Reading a Predicted Interface on Shikimate Kinase, One Step at a Time

We begin with two sequences. The target is an actinomycete shikimate kinase, an enzyme that uses ATP to phosphorylate shikimate.

Target, shikimate kinase: MAPKAVLVGLPGAGKSTIGRRLSKALGVSLLDTDAAIEKQTGRSIADIFAIDGEEEFRRIEEGVVRAALVEHDGVVSLGGGAVTSPGVCAALAGHIVIYLEINAEEAMRRACGSTVRPLLAGPDRAEKFQDLMARRVPLYRRVATIRVDTNCHNLGAVVRYIMARLQAQLATPVSGGDRKSSEAERSGAPLRKSSEVVK

Starting binder, 83 residues: MDFGKNMSPEDKKFAKDLQMAVMVLSADYDAGVLKKNSSPEEREKYKKLYKMRKLLDELQDKGDDYDPETVKEAKELMKYFEQ

Backbone model:
């Protein structure tokens, strides 16, 4: 069994909410790997980091992610740092990976003009956020098969866009593309209007 | 569903600010603040951040059915991070 979709992106980008909405629309369940780590270990992620360290946490995380990619046939949501593990990136190959992309520069400008401005007063927080984005965005983009701009506040529209992209990828055996006798399918295969399935 | 259409303008504005706060604070902790042998205080801050993330998720998910107490609780947590 393989997931219908894997969600990646920063905390706060909407992975959990979009994941639940997408799962409902697909008639499947959501597996949040951060929650799965805590359930499997009986420990909070903060305690695992603090007691065992980041290297051990990433090892545990990779195991949970790999198991989810084999065993879960719904939607899987990854922790924001999971893509820093090369083994996770390798395991994502061949899966449909949706990157919920944000604009870091615009996000920072909005934060500076809002009630969160005192929170930015912490030492180097703006710089740390920019550095994190510079490190993470290339990784998210590398694994992503679908990139979704989440600057729009309409979650329903985001979910509908994702559904349309998923149906196009699943319904078209482009074969990856691997579009076989495509001539027949392109010459007005009416079933594409009625079923919209890959095969 | 951004946030509930009938959510008060004040609560809706706060919910958007909460989303930004979650992103900024999460970057702070992703920069390696939680190291092996982190102090109990640092662990507690991280747990409060995770609670804020869950409250944000609830506001996004519930829409017009949101619980105003969720907003109140998130406001208190944000104050913890203010210097």
């Amino acid at each position: 069994m393989a997931p219908k979709a894997v969600l990646v992106g920063l905390p706060g980008a909407g992975k959990s909410t979009i994941g639940r909405r997408l799962s409902k629309a697909l008639g499947v369940s959501l597996l949040d790997t951060d929650a799965a780590i805590e359930k499997q270990t009986g420990r909070s992620i903060a305690d695992i980091f603090a007691i065992d360290g980041e290297e051990e946490f990433r090892r545990i995380e990779e195991g949970v992610v790999r198991a989810a990619l084999v065993e879960h046939d719904g939607v899987v949501s990854l922790g924001g740092g999971a893509v820093t593990s090369p083994g996770v990136c390798a395991a994502l190959a061949g899966h449909i990976v949706i990157y919920l992309e944000i604009n870091a520069e615009e996000a920072m400008r909005r934060a500076c003009g809002s009630t969160v401005r005192p929170l930015l007063a912490g030492p180097d927080r703006a710089e740390k956020f920019q550095d994190l984005m510079a490190r993470r965005v290339p990784l998210y983009r590398r694994v992503a098969t679908i990139r979704v701009d989440t600057n729009c506040h309409n979650l329903g529209a985001v979910v509908r866009y994702i559904m349309a992209r998923l149906q196009a990828q699943l319904a078209t055996p482009v074969s990856g593309g691997d579009r076989k006798s495509s001539e027949a399918e392109r010459s007005g295969a009416p079933l594409r209007k009625s079923s919209e399935v890959v095969k | 569903m951004d946030f509930g259409k009938n959510m008060s303008p004040e609560d809706k504005k706060f919910a958007k600010d909460l989303q930004m706060a979650v992103m900024v604070l999460s970057a702070d902790y992703d920069a390696g603040v939680l190291k092996k042998n982190s102090s109990p205080e640092e662990r507690e801050k991280y747990k409060k951040l995770y609670k804020m993330r869950k409250l944000l998720d609830e506001l996004q998910d519930k829409g017009d059915d949101y619980d105003p107490e969720t907003v109140k609780e998130a406001k208190e947590l944000m104050k913890y991070f203010e210097q």

The site includes the target's glycine-rich loop, Leu10 to Gly14, and the adjoining Thr17 and Arg20. Beside it lie a greasy patch, with Leu119, Leu120, Phe129 and Leu132, and several basic residues, including Arg110, Arg125, Lys128 and Arg136. The binder lays helix 1 across much of this surface. Its helix 2 brings Asp57 and Asp61 to the target's Arg20, and the loop between these helices rests near the target's Phe49 and Ala50.

All structures here are modelled, and each effect on binding is a computational call resting on how a structure prediction model scored the interface, not a measurement. Whether any design really binds is unknown. The parent is the best design so far, and each step is compared with it.

Step 1. On helix 1, arginine takes the place of Gln19, which hydrogen-bonds to the backbone of the target's Gly12. On helix 3, leucine takes the place of Phe81, which only grazes Leu119 and Arg125. The predicted effect is neutral, and the parent stays. Arg19 makes only slight contact with Gly12, Leu81 has no steady contact, and the binder's Asp17 loses its hydrogen bond to Thr115. Those losses alone don't explain an unchanged result.

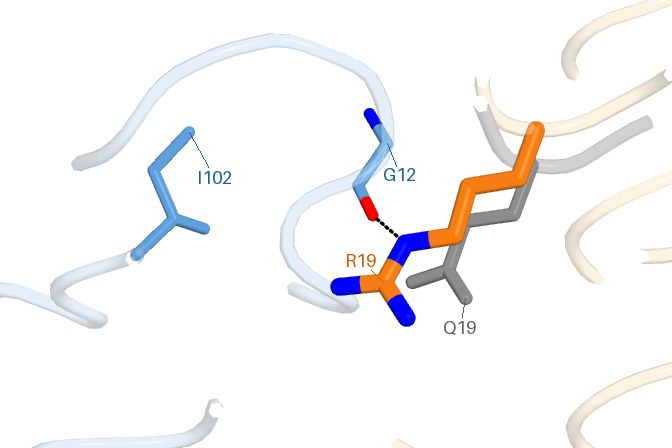
Arginine in place of Gln19, near the target's Gly12 and Ile102, with the old side chain gray, the new one orange and the target blue. The close-ups each come from a single predicted structure, whose polar contacts are dashed; the discussion ignores those that don't recur across predictions.

Step 2. Four replacements come together: alanine for Asp2, asparagine for Ala27, serine for Asp28 and glycine for Asp57. Asp2 pairs backbone to backbone with the target's His153; Ala27 packs on Phe129 and Leu132; Asp28 forms salt bridges with Arg125 and Lys128; Asp57 bonds to Thr17 and Arg20. Predicted affinity decreases sharply, and the parent stays. The model no longer places the binder reliably, so there are no new contacts to read. A likely reason is the loss of two acidic side chains that face basic residues, though the four effects can't be separated.

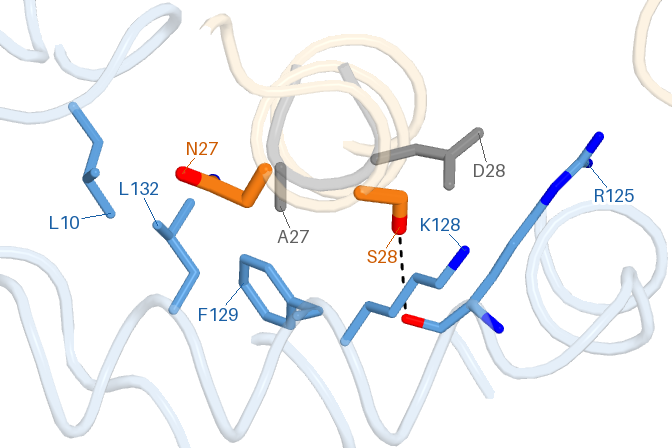
Asparagine in place of Ala27 and serine in place of Asp28, near the target's Leu10, Arg125, Lys128, Phe129 and Leu132.

Step 3. Isoleucine replaces Val24, which packs on the target's Leu120 from helix 1, and glutamate replaces Gln60, which packs on Thr17 from helix 2. Binding is predicted to hold level, so neither replacement is kept. Ile24 adds contact with Arg125, and Glu60 gains a hydrogen bond to Thr17, while the binder's Met20 lets go of Val116. Probably these are small adjustments, since both new side chains resemble the old ones in size.

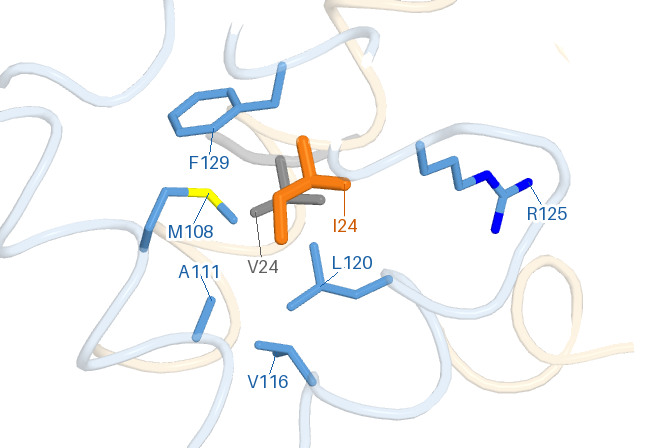
Isoleucine in place of Val24, near the target's Leu120, Arg125 and Phe129.

Step 4. Phenylalanine goes in for Asp28, the partner of the target's Arg125 and Lys128, and proline for Lys36, a loop residue packed on Asp52. Predicted affinity is essentially unchanged; the parent stays. Phe28 now packs on Arg125 and Phe129, and Pro36 on Ala50. The likely reading is a trade, with aromatic packing making up for the lost charge pairing.

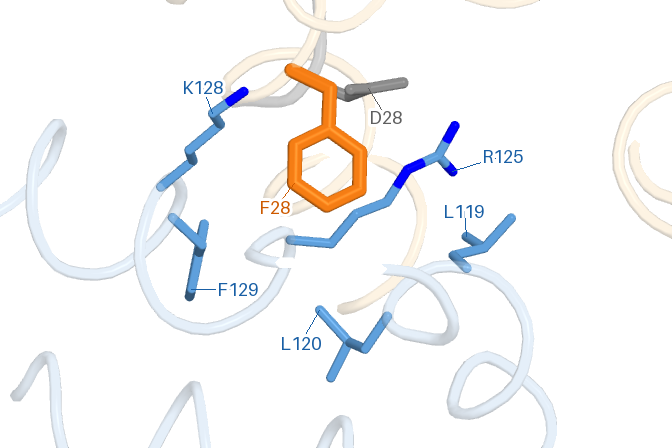
Phenylalanine in place of Asp28, near the target's Leu119, Leu120, Arg125, Lys128 and Phe129.

Step 5. Leucine replaces both Ala21, which lightly touches the target's Val116 and Leu119, and Phe81, which sits at the edge near Leu119 and Arg125. The predicted effect is flat, and the parent is retained. Leu21 packs on Val116, Leu119 and Leu120, but Asp17 loses its hydrogen bond to Thr115 and Met20 its packing on Val116. The added greasy contact is perhaps offset by those losses.

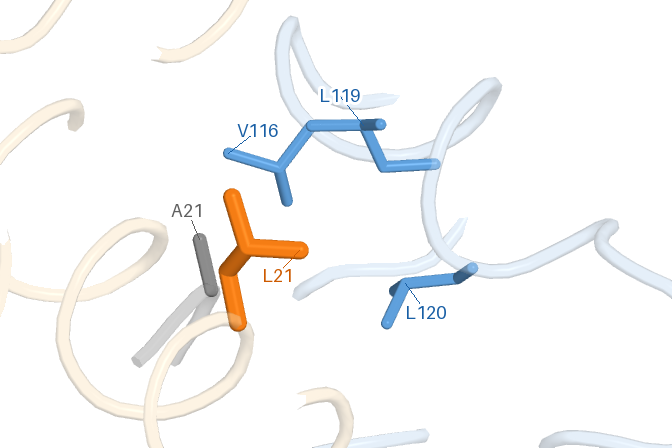
Leucine in place of Ala21, near the target's Val116, Leu119 and Leu120.

Step 6. Tyrosine replaces Met23, which packs on the target's Gly12 and Ile102; phenylalanine replaces Arg53, which packs on Pro11; and serine replaces Asp57, which is bonded to Thr17 and Arg20. The combination is predicted to weaken binding, and the parent stays. Tyr23 gains a hydrogen bond to Gly12's backbone and packing on Phe129, and Phe53 keeps Pro11. Ser57, however, hardly reaches Thr17 or Arg20. Loss of the negative charge facing Arg20 is the likeliest cause, though not an isolated one.

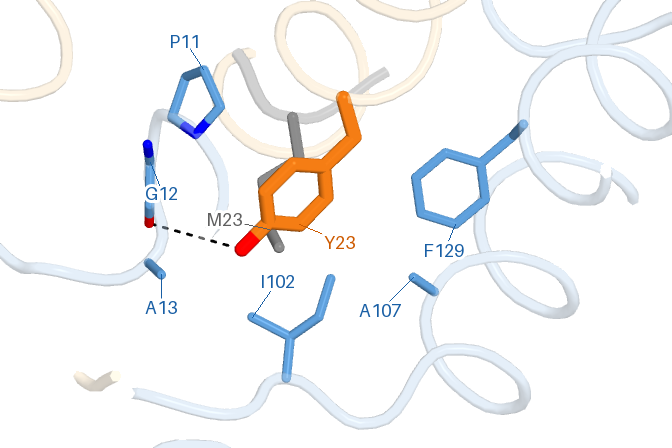
Tyrosine in place of Met23, near the target's Pro11, Gly12, Ile102 and Phe129.

Step 7. Valine stands in for Met23, on the target's Gly12 and Ile102; asparagine for Lys35, which skims Phe49 and Ala50; and leucine for Arg43, packed on Ala50. The prediction shows no real change, so the parent stands. Val23 keeps both contacts and adds Phe129, and Leu43 keeps Ala50. The binder's Asn37 loses its backbone pairing with Ala50. Position 23 probably tolerates valine because it is still hydrophobic.

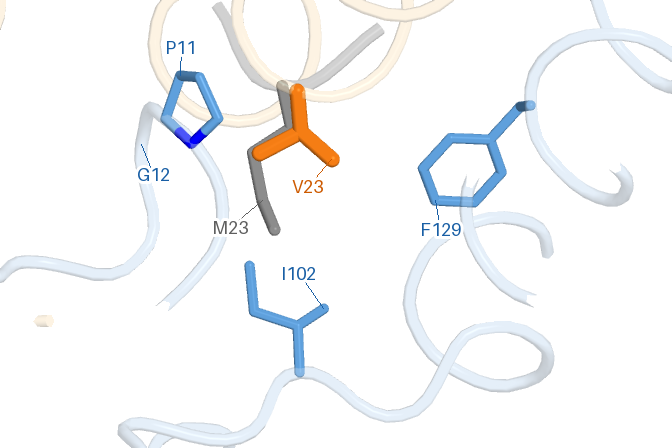
Valine in place of Met23, near the target's Pro11, Gly12, Ile102 and Phe129.

Step 8. Tyrosine replaces Met20, packed on the target's Ala107, Ala111 and Val116, and also Leu56, which brushes Gly12. Arginine replaces Lys36, packed on Asp52. Predicted affinity neither rises nor falls, and the parent stays. Tyr20 leaves Val116 but packs on Arg110 and hydrogen-bonds to it, while Arg36 and Tyr56 keep roughly the old contacts. One set of contacts seems to substitute for another.

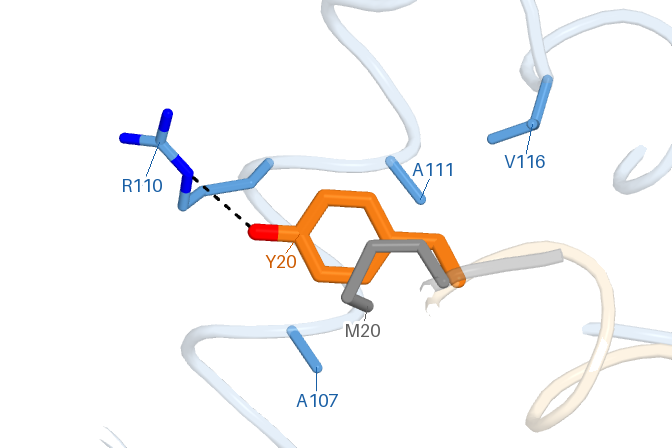
Tyrosine in place of Met20, near the target's Ala107, Arg110, Ala111 and Val116.

Step 9. Isoleucine replaces Val24, on the target's Leu120; leucine replaces Ala27, on Phe129 and Leu132; serine replaces Ala31, which grazes Lys128; and isoleucine replaces Met78, at the margin of Val116 and Leu119. The set is predicted to strengthen binding, and all four carry forward into a new parent. Ile24 adds Phe129, Leu27 adds Leu10 and Met133, and Ser31 packs on Leu132. Larger hydrophobic side chains probably fill the greasy patch better, but no single replacement can take the credit.

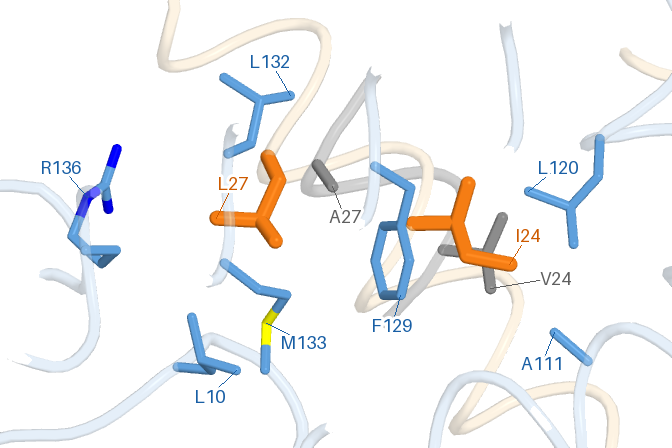
Leucine in place of Ala27 and isoleucine in place of Val24, near the target's Leu10, Leu120, Phe129, Leu132 and Met133.

Step 10. Tyrosine replaces Gln19, still bonded to the backbone of the target's Gly12, and aspartate replaces Glu82, which lightly touches Thr115. The predicted effect is strongly negative; the parent stays. Yet Tyr19 keeps the hydrogen bond and also packs on Gly12. Contacts made by the binder's Met1 and Val22 disappear, but the contact picture doesn't explain so large a drop.

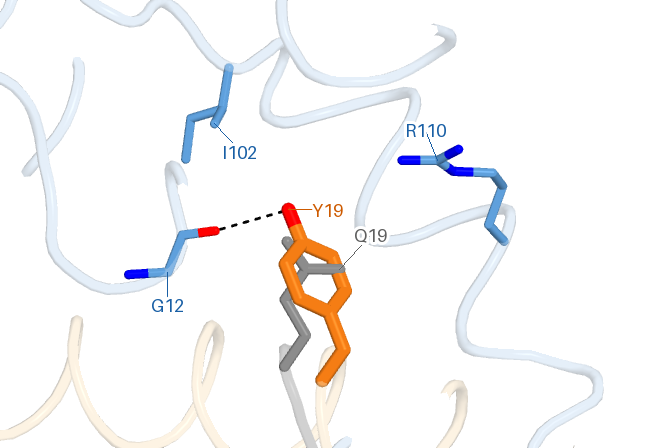
Tyrosine in place of Gln19, near the target's Gly12, Ile102 and Arg110.

Step 11. Leucine replaces Asp57, which hydrogen-bonds to the target's Thr17 and forms a salt bridge with Arg20, and histidine replaces Asp61, also in a salt bridge with Arg20. The pair is predicted to impair binding, and the parent remains. Leu57 has no steady contact and His61 barely meets Arg20. The plausible reason is that both negative charges facing Arg20 are gone.

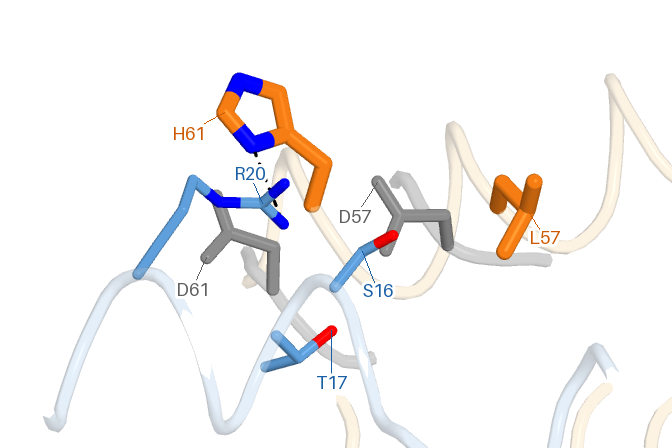
Histidine in place of Asp61 and leucine in place of Asp57, near the target's Ser16, Thr17 and Arg20.

Step 12. In the loop, leucine replaces Lys35, lightly touching the target's Phe49, Ala50 and Gly53, and tyrosine replaces Asn37, paired backbone to backbone with Ala50. Predicted affinity falls heavily, so the parent stays. Neither new residue holds a steady contact. Losing the Asn37 pairing came without harm in steps 4 and 7, so it is not enough by itself; perhaps the bulkier tyrosine fits this spot poorly.

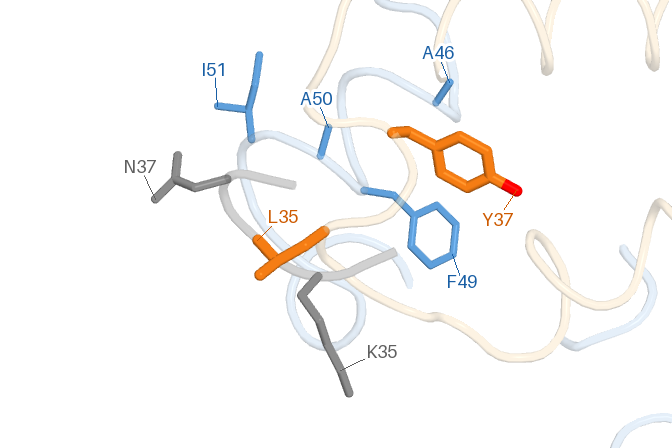
Leucine in place of Lys35 and tyrosine in place of Asn37, near the target's Ala46, Phe49, Ala50 and Ile51.

Step 13. Aspartate replaces Lys16, which has no steady contact; phenylalanine replaces Asp28, in a salt bridge with the target's Lys128; and proline replaces Lys36, packed on Asp52. The predicted effect is positive, and all three join the parent. Asp16 forms a salt bridge with Arg110, Phe28 packs on Arg125, Lys128, Phe129 and Leu132, and Pro36 packs on Phe49 and Ala50. The new charge pairing at Arg110 may help. Phe28 and Pro36 were neutral together in step 4, but the parent has changed since, so Asp16 is not proven to be the cause.

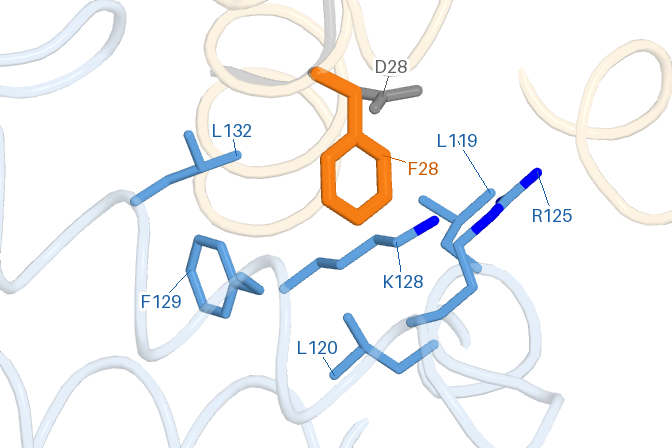
Phenylalanine in place of Asp28, near the target's Leu119, Arg125, Lys128, Phe129 and Leu132.

Step 14. Threonine replaces Asp2, packed on the target's Asn154 near the binder's start, and leucine replaces Phe81, which lightly touches Leu119. Together they are predicted to improve binding, and both are carried forward. Thr2 has no steady contact and Leu81 still only brushes Leu119. Elsewhere, Ile24 gains Leu119 and Glu82 gains Pro118, while Asp16 loses its salt bridge with Arg110. These mixed shifts give no clear reason for the gain.

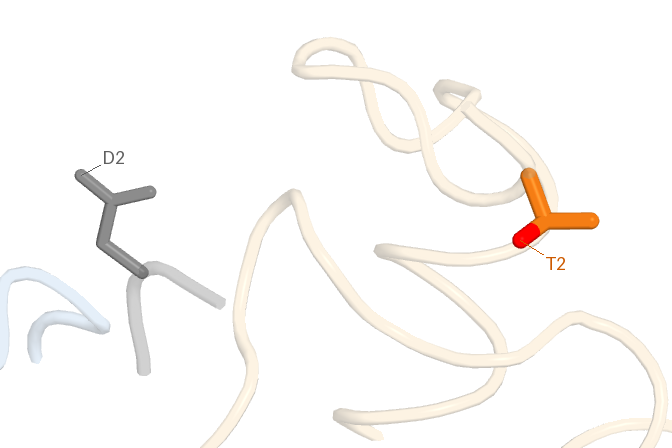
Threonine in place of Asp2, with the old binder laid onto the new pose and no target residue close enough to be drawn.

Step 15. Glutamate replaces Lys13, which skirts the target's Gly113, Ser114 and Thr115, and valine replaces Leu25, packed on Leu119. Predicted affinity decreases, and the parent stays. Val25 keeps Leu119, and Glu13 comes near Arg110. Asp16 and Asp17 form salt bridges with Arg110, but Asp17 gives up its hydrogen bonds to Thr115, and Gln19 its bond to Arg110. The added negative charge may pull this region toward Arg110 at the expense of those bonds.

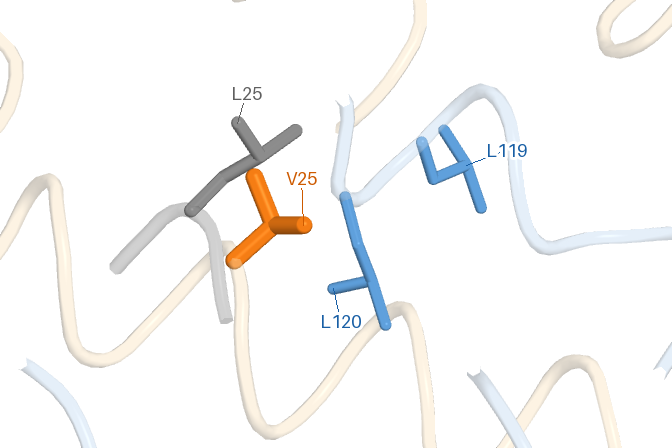
Valine in place of Leu25, near the target's Leu119 and Leu120.

The parent from step 14 is therefore the overall best, and its predicted affinity is far higher than that of the starting design.

Final binder: MTFGKNMSPEDKKFADDLQMAVMILSLFYDSGVLKPNSSPEEREKYKKLYKMRKLLDELQDKGDDYDPETVKEAKELIKYLEQ

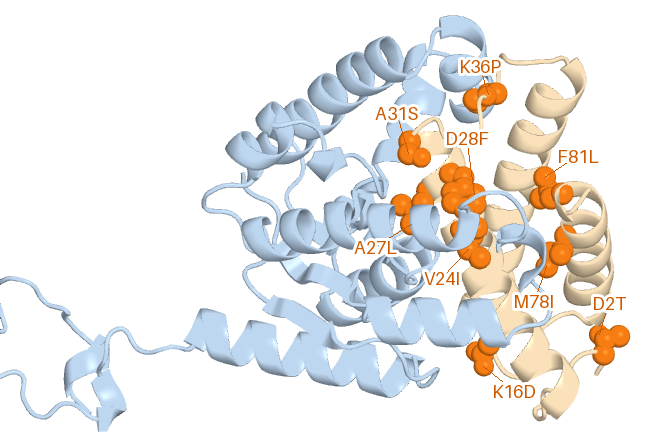
The whole final complex, with the target pale blue, the binder pale orange and the side chains that differ from the start shown as orange spheres.

So what does this target want from a binder? The predictions favor a hydrophobic face on helix 1. Isoleucine at 24 and leucine at 27 suit the patch around the target's Leu120, Phe129 and Leu132, though they succeed as part of a group. Position 28 can carry aspartate or phenylalanine; the aromatic arrives with a gain only in company. Position 23 accepts methionine or valine.

On helix 2, keep acidic side chains at 57 and 61, facing the target's Arg20. Every set that removes Asp57 is predicted to do worse, although none tests it alone. At 19, glutamine is the safer choice: arginine is neutral in its pair, while tyrosine belongs to a pair with a large predicted loss. In the loop, keep Asn37 near the target's Ala50 and be wary of tyrosine there; proline at 36 is acceptable.

Above all, avoid giving up charge partners at Arg20, and don't judge a replacement by its contact count alone: Tyr19 gains packing in a pair predicted to bind far worse.